# Mutating a minibinder against a Rotaria tetratricopeptide repeat protein

The target is a tetratricopeptide repeat protein from an unclassified Rotaria.

Target sequence: MLPERYPNQVIAYSNIGNVHRFMGDYKMALTFHQKALNIQKNVQCNPLEYATTYTNLGETYQEMQNYSTALTYFQKGLQIREKKLPKIILT

Starting binder: MSKVKISKKKMKKILKEVAKNMAEQIKEMGLDDDGIDAGLDSMAEVEEELLKYADDDDDDDEDDEEEDEELKKEAREAFLEAVEEVKKQ

In silico complex, binder last:
């Protein structure tokens, strides 16, 4: 349960996940990125944060050479960004 | 906890890569002072996580107070440099 500082906790989990990805510890990288995603879904945070977490998961699977799973996550992140970016562009 | 040990050179490389990723993330969300402050706080946590894997065979007792401060400075500087780079894009 992470009630008091959830936005900072999402950022922390994402960065720690990337630390482990860059170290080649992909199991830990996935664990931390999934923790970030779970918090984001529970607290309805900024949708662009969802997109970034999906991209982080995609990058991790890509480095594991699981390209099918990586593509799925990259597509989820892209779908979110297209939905947010067109609104910004039209304004 | 972890069995992996990383060199000081690799730690600095990882800090730079994490800083770049975080600066790009914050840029997408508006790159404001609150985001930069959150990024600085997170780089301190990244530095602490990397220290768990530091290869420190020679200085078990002294426990790296000077190295810790140096790494904190480098983490902060890497992030601020990455922020300035994304502002130029």
């Amino acid at each position: 349960m992470l009630p008091e500082r959830y936005p900072n906790q999402v950022i922390a989990y994402s960065n720690i996940g990337n630390v482990h990805r860059f170290m080649g510890d992909y199991k830990m990288a996935l664990t931390f990125h999934q923790k970030a995603l779970n918090i984001q879904k529970n607290v309805q945070c900024n949708p662009l944060e969802y997109a970034t977490t999906y991209t982080n998961l995609g990058e991790t699977y890509q480095e594991m050479q699981n390209y099918s799973t990586a593509l799925t996550y990259f597509q989820k992140g892209l779908q979110i960004r297209e939905k947010k970016l067109p609104k910004i562009i039209l304004t | 906890m972890s069995k992996v040990k990383i060199s000081k050179k690799k730690m600095k490389k990882i800090l730079k890569e994490v800083a770049k990723n975080m600066a790009e993330q914050i840029k997408e969300m508006g790159l404001d002072d609150d985001g930069i402050d959150a990024g600085l706080d997170s780089m301190a946590e990244v530095e602490e996580e990397l220290l768990k894997y530091a290869d420190d065979d020679d200085d078990d007792d002294e426990d790296d107070e000077e190295e810790d401060e140096e790494l904190k400075k480098e983490a902060r500087e890497a992030f601020l440099e990455a922020v300035e780079e994304v502002k130029k894009q």

All structures and outcomes here are computed predictions, plausible but untested by experiment.

## E17→K and A38→I

Binder E17 rests against target F22, while A38, on the binder's second helix, only grazes target N8 and I11. How is predicted binding affected by E17→K and A38→I?

Positively, and this variant becomes the incumbent, the design to beat and build on. K17 stays against target F22, and I38 packs on N8 and I11. Binder Q25 gains a hydrogen bond to target S14, and binder I26 and M29 reach target I11 and P7, respectively. The larger isoleucine may fill space that alanine leaves empty, though K17 could also contribute.

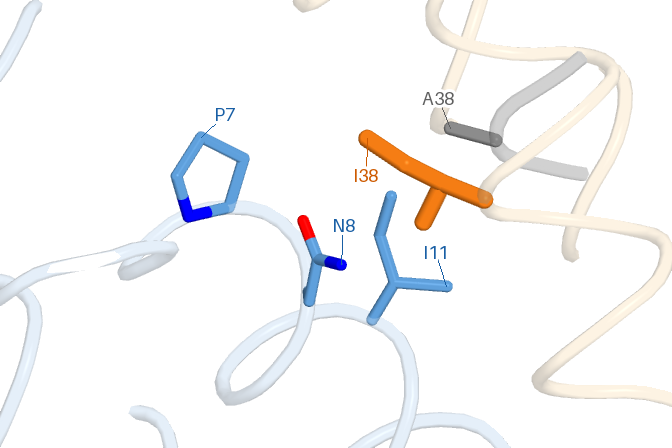
A38→I beside target P7, N8 and I11, with the old side chain gray, the new one orange and target residues blue. These views use one predicted model apiece and draw its polar contacts as dashes; the discussion ignores those that don't recur across predictions.

## V18→I, E49→K and Y53→A

Binder V18, on the first helix, nestles among target N15, N18, V19 and F22. On the second, E49 touches target I16 and hydrogen-bonds to H20, while Y53 lies against target H20 and M23. Do these mutations make a better binder in the model?

No, a far worse one. The binder cannot be placed reliably, so there are no new contacts to read. Crowding at 18, reversed charge at 49 and a missing ring at 53 are all possible causes.

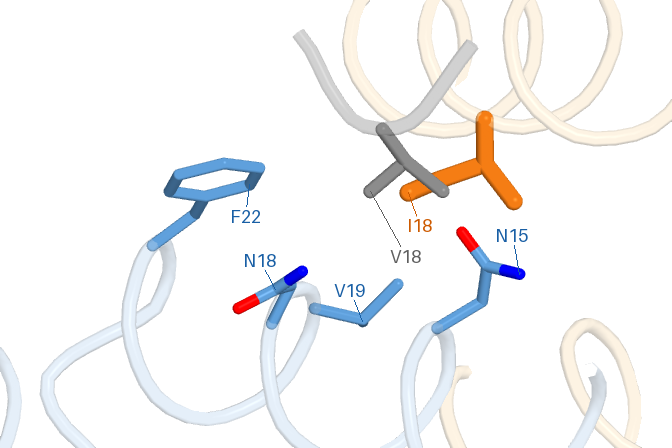
V18→I with target N15, N18, V19 and F22.

## V4→I, M22→N and E28→D

Binder V4, in the opening loop, brushes target M23, and M22 lies on target I11 and N15. Binder E28 hydrogen-bonds to target T52 and forms a salt bridge with R81. With these mutations, would the complex be more or less stable?

More stable, by prediction, and all three are carried forward. I4 reaches target D25, and N22 hydrogen-bonds to target N15, a natural pairing of amides. D28 keeps the bond to target T52 but gives up the salt bridge, which thus seems dispensable. The gain cannot be assigned to any one mutation.

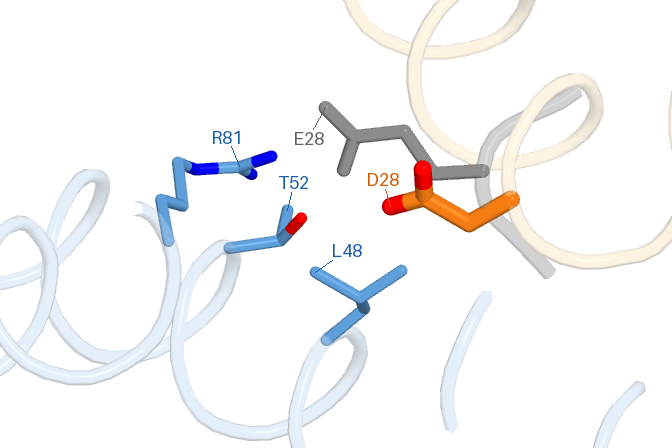
E28→D with target L48, T52 and R81.

## E49→D and Y53→E

Binder E49 contacts target I16 and bonds to H20, and Y53 covers target H20 and M23. What do a shorter acid and an acid in place of the ring do to predicted binding?

They weaken it greatly. D49 retains the glutamate's contacts, but E53 touches only target H20. Added packing by binder I14 and S42 does not compensate. Uncovering the nonpolar target M23 and placing two acids a helical turn apart are plausible costs.

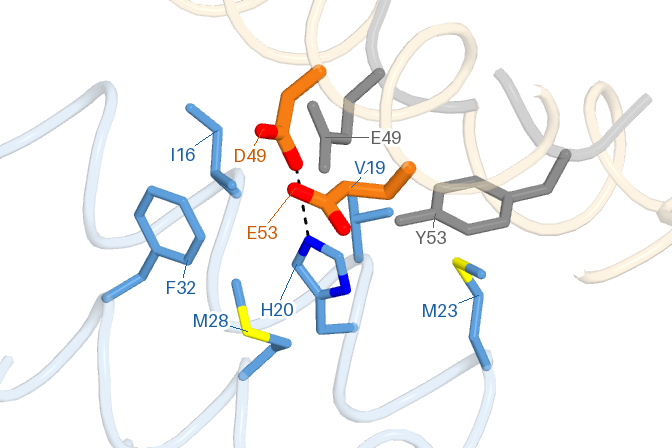
E49→D and Y53→E near target I16, V19, H20 and M23.

## I4→L, I26→F and E45→Q

Binder I4 leans on target D25, I26 has only slight contact with target I11, and E45 skims target A12 and I16. Is the binder expected to improve with these mutations?

No, it gets worse, and the incumbent stays. F26 settles on target I11 and Q45 remains peripheral, but L4 has no lasting contact, and binder Q25 leaves target T52. Isoleucine's branching near the backbone may suit the loop better than leucine's shape does.

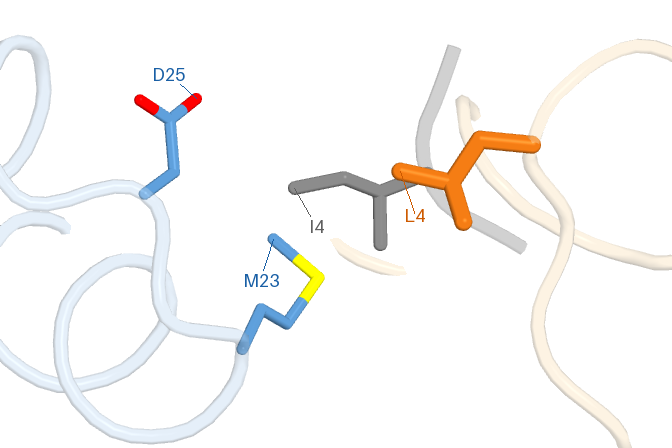
I4→L with target M23 and D25.

## K17→H and E45→N

Binder K17 lies against target F22, and E45 sits at the fringe of target A12 and I16. Would these mutations leave the modelled complex more or less stable?

Less stable. H17 and N45 keep much the same contacts, and binder I14 adds one with target V19. The contacts do not explain the decline. Asparagine's weak preference for helices might play a part.

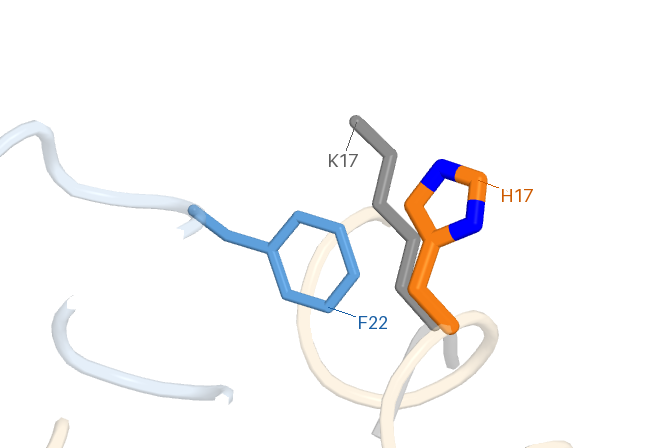
K17→H beside target F22.

## I4→P, V18→A and E45→D

Binder I4 touches target D25, V18 fits among target N15, N18, V19 and F22, and E45 just reaches target A12 and I16. How does predicted binding respond to these mutations?

Negatively. P4 loses hold of the target, A18 only grazes target V19 and F22, and D45 stays marginal. Binder I14 and L50 gain packing, while Q25 loses target T52. Alanine probably leaves a gap where valine fits, although the other mutations may share the cost.

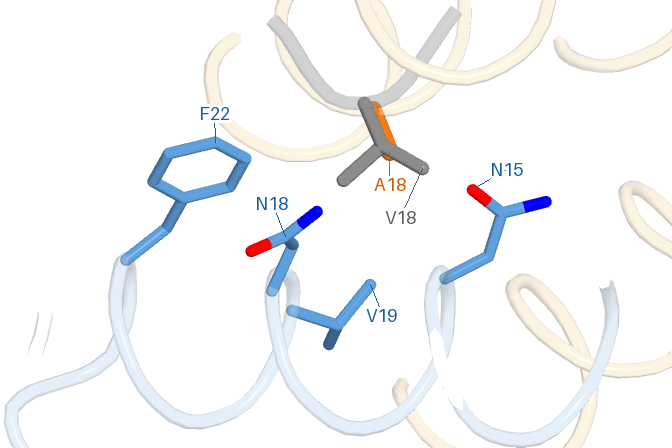
V18→A with target N15, N18, V19 and F22.

## K17→Y and E49→F

Binder K17 rests on target F22, and E49 meets target I16 while bonding to H20. Do aromatic rings here make a better binder in the model?

No, a much worse one. Y17 moves to target N18 and R21, hydrogen-bonding to the latter. F49 spreads over target I16, V19 and H20 but cannot make the glutamate's hydrogen bond. Binder V18 loses target F22, binder V46 loses target V19, and binder N22 loses its bond to target N15. The rings appear to win contacts at the expense of the central fit.

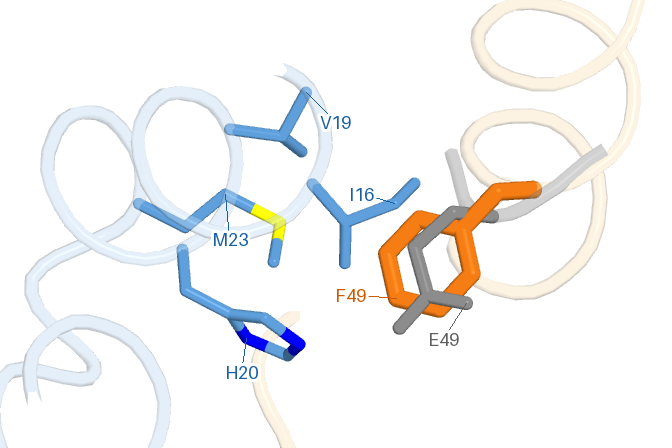
K17→Y's companion mutation, E49→F, with target I16, V19, H20 and M23.

## I4→A, N22→Y and I38→L

Binder I4 contacts target D25, N22 bonds to target N15, and I38 sits on target N8 and I11. Would the complex be more or less stable with these mutations?

Less stable, the model suggests. L38 keeps the same partners, but A4 makes no consistent contact, and Y22 lies on target I11 and N15 without the hydrogen bond. Binder Q25 also loses its bond to target S14, and binder M29 comes off target I11. Bulk at 22 may disturb this polar cluster, with the loose loop adding to the loss.

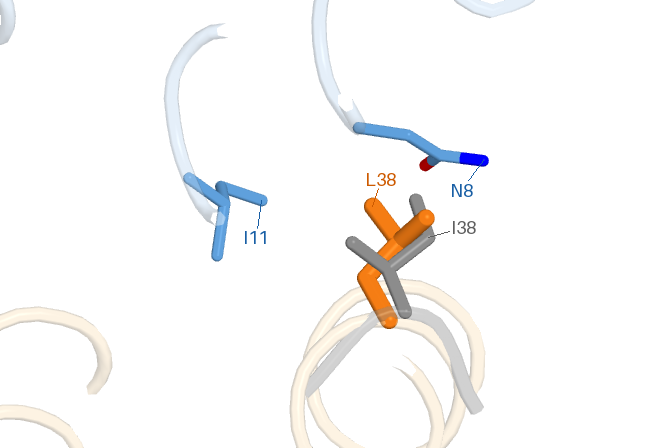
I38→L beside target N8 and I11.

## N21→K, I38→S and S42→W

Binder N21 lightly touches target N18, R21 and F22. Binder I38 packs against target N8 and I11, and S42 hydrogen-bonds to target N15. How do these mutations affect predicted binding?

Unfavorably. K21 forms a salt bridge with target E59 but approaches the positive target R21. S38 falls out of contact, while W42 covers target N8, I11 and A12 without bonding to N15. Binder Q25 loses its bond to target S14 too. The tryptophan's packing probably cannot repay the lost hydrogen bonds and isoleucine contacts.

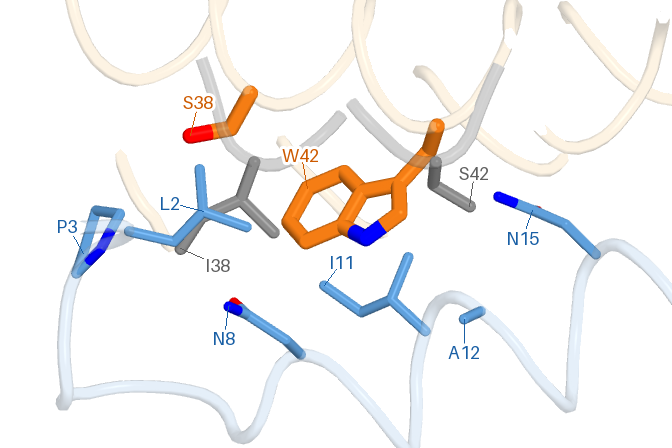
S42→W and I38→S near target N8, I11, A12 and N15.

## I6→V and E47→V

Binder I6, in the opening loop, rests on target M23, while E47, on the second helix, has no regular partner on the target. Do two valines make this a better binder?

Yes, in the prediction they do, and both join the incumbent. V6 keeps target M23, V47 stays clear of the interface, and binder L50 now reaches M23 too. The nonpolar side chains may fit better around that methionine, but L50 also makes this contact in losing variants, so it is a partial explanation at best.

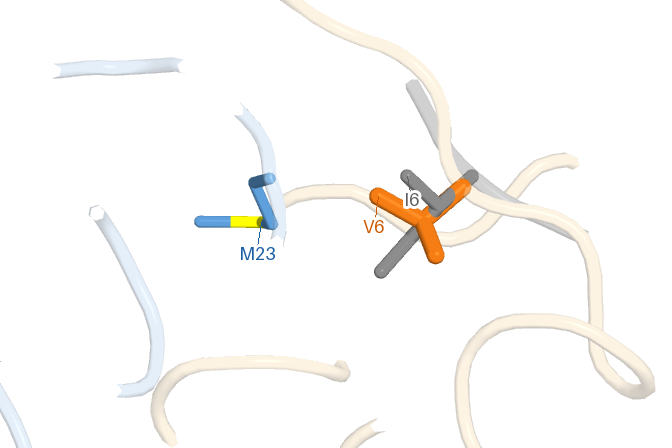
I6→V beside target M23.

## L15→I and N21→E

Binder L15 makes no sustained contact with the target, and N21 brushes target N18, R21 and F22. Would these mutations make the modelled complex more or less stable?

Less stable. I15 remains off the interface, and E21 comes close to the negative target E59, although binder I14 gains target M23. Repulsion is a plausible cause. Since the lysine variant also loses ground, either charge may be awkward between target R21 and E59.

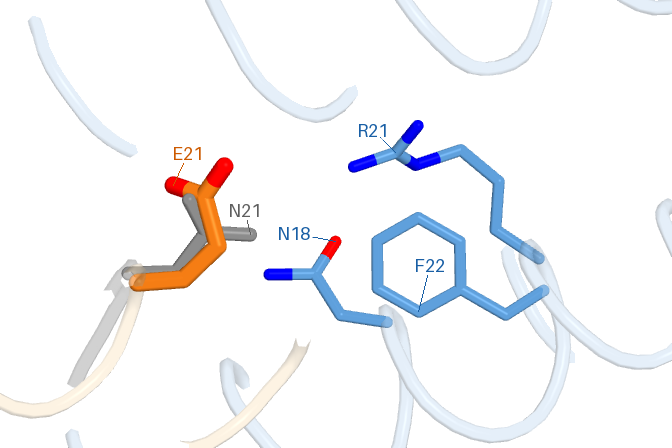
N21→E with target N18, R21 and F22.

## N21→E and Y53→L

Binder N21 sits at the edge of target N18, R21 and F22, and Y53 lies across target H20 and M23. How is predicted binding affected when the glutamate is paired with Y53→L?

It weakens. E21 again approaches target E59. L53 keeps both of tyrosine's partners, while target M23 loses binder L50 and gains binder I14. N21→E is common to two losing variants, which makes it a suspect and leaves leucine's own effect uncertain.

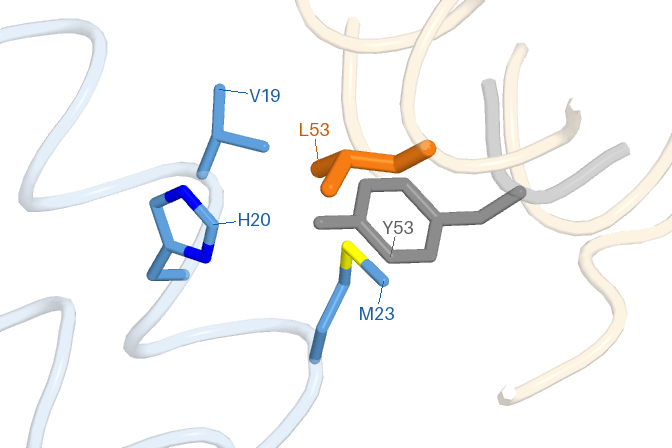
Y53→L with target V19, H20 and M23.

## M1→S, G35→H and A44→E

Binder M1 begins the chain, and G35 and A44 lie on the second helix. None touches the target consistently. Do these mutations make a better binder in the model?

Yes, they do, and this variant becomes the incumbent. S1 and E44 stay away from the target, and H35 just grazes target P7. Binder Q25 adds a hydrogen bond to target N15, and binder I26 packs on target I11. The benefit looks indirect: replacing a flexible glycine may steady the helix, though no variant tests that alone.

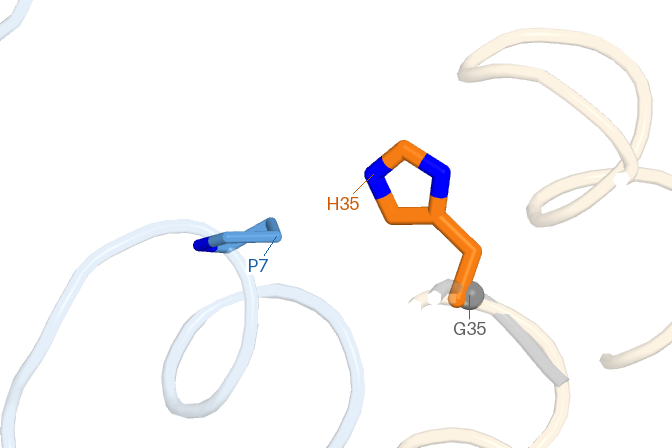
G35→H near target P7.

## Q25→S, M29→E and V46→R

Binder Q25 lies on target I11 and bonds to S14 and N15. Binder M29 contacts target P7, I11 and E49, and V46 sits on target N15 and V19. Would the complex be more or less stable with these mutations?

Far less stable, by prediction. S25 loses both hydrogen bonds and only skims target T52. E29 abandons target P7 and I11 and faces the like charge of target E49. R46 lies across target N15, I16 and V19, bringing charge to a largely nonpolar patch. Each could plausibly hurt.

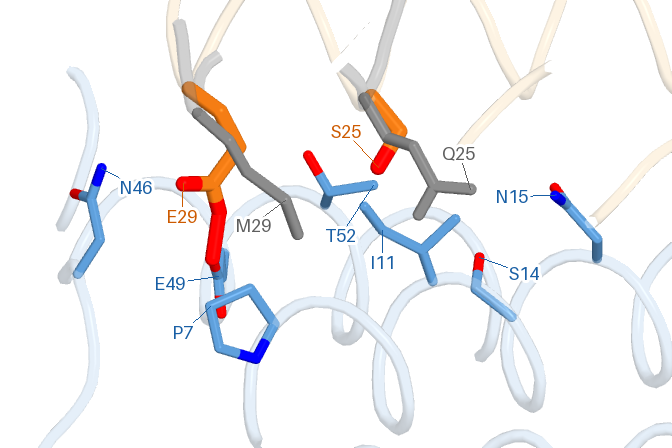
M29→E and Q25→S near target P7, I11, S14, N15, E49 and T52.

## N22→K and D28→Q

Binder N22 packs against and hydrogen-bonds to target N15, while D28 bonds to target T52. What happens to predicted binding with these mutations?

It drops sharply, and the binder shifts on the target. K22 still bonds to target N15 but no longer packs against it, and Q28 bonds to target R81. Binder Q25 finds target T52 and N56, while binder V18 pulls away from target N15, N18 and V19. The long lysine may fit poorly here, unseating the valine.

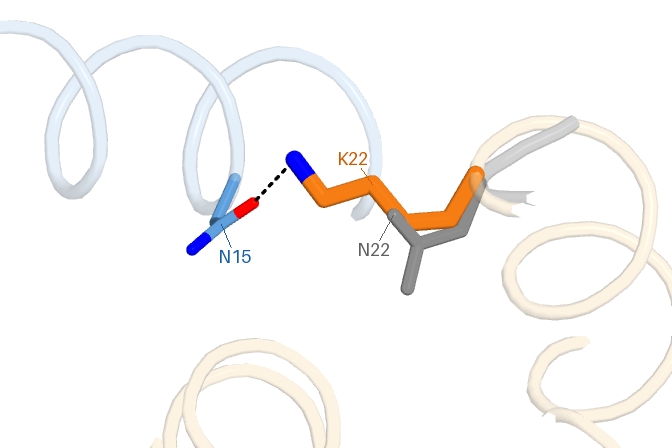
N22→K beside target N15, with the old binder laid onto the new pose.

## Q25→H and D28→Q

Binder Q25 rests on target I11 and bonds to S14 and N15, and D28 bonds to target T52. Do these mutations make a better binder in the model?

No, it is about the same, and the incumbent stays. H25 packs on target I11 and T52, perhaps offsetting its lost hydrogen bonds, and Q28 keeps the bond to T52. Glutamine's being tolerated at 28 points to N22→K as the likelier problem in the previous variant.

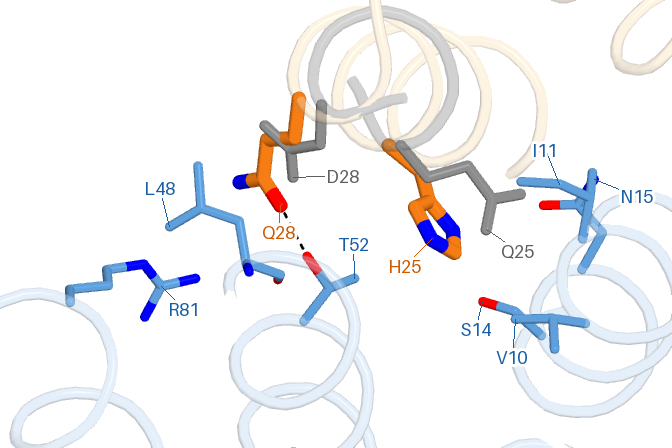
Q25→H and D28→Q near target I11, S14, N15 and T52.

## What the predictions favor

The best design carries M1→S, V4→I, I6→V, E17→K, M22→N, E28→D, G35→H, A38→I, A44→E and E47→V. It is predicted to bind far better than the start, with a confidently modelled interface.

Best design: SSKIKVSKKKMKKILKKVAKNNAEQIKDMGLDDDHIDIGLDSMEEVVEELLKYADDDDDDDEDDEEEDEELKKEAREAFLEAVEEVKKQ

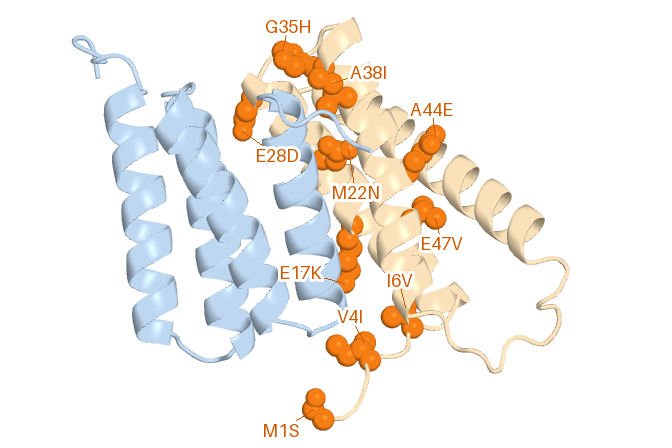
The whole final complex, with the target pale blue, the binder pale orange and side chains that differ from the start as orange spheres.

Since every variant combines mutations, these preferences are inferences. The predictions favor nonpolar cover for the target's helical face. Binder V18 and V46 supply compact side chains around target V19, with I14 and K17 against target F22. Binder I4, V6, L50 and Y53 surround target M23, while binder I26, M29 and I38 gather on target I11.

Between these patches, the model favors neutral hydrogen-bonding groups at binder 22, 25 and 42, facing target N15, though histidine's packing seems an adequate substitute at 25. Target T52 accepts aspartate or glutamine at binder 28. Target H20 appears to want glutamate at binder 49 alongside tyrosine at 53, as every variant replacing that glutamate fares far worse.

The predictions argue against shrinking binder 18, putting bulk at 22 or 42, replacing isoleucine at 4, and adding charge at 21, 29, 46 or 53. Above all, they disfavor new contacts that come at the cost of the fit around target N15, V19 and H20.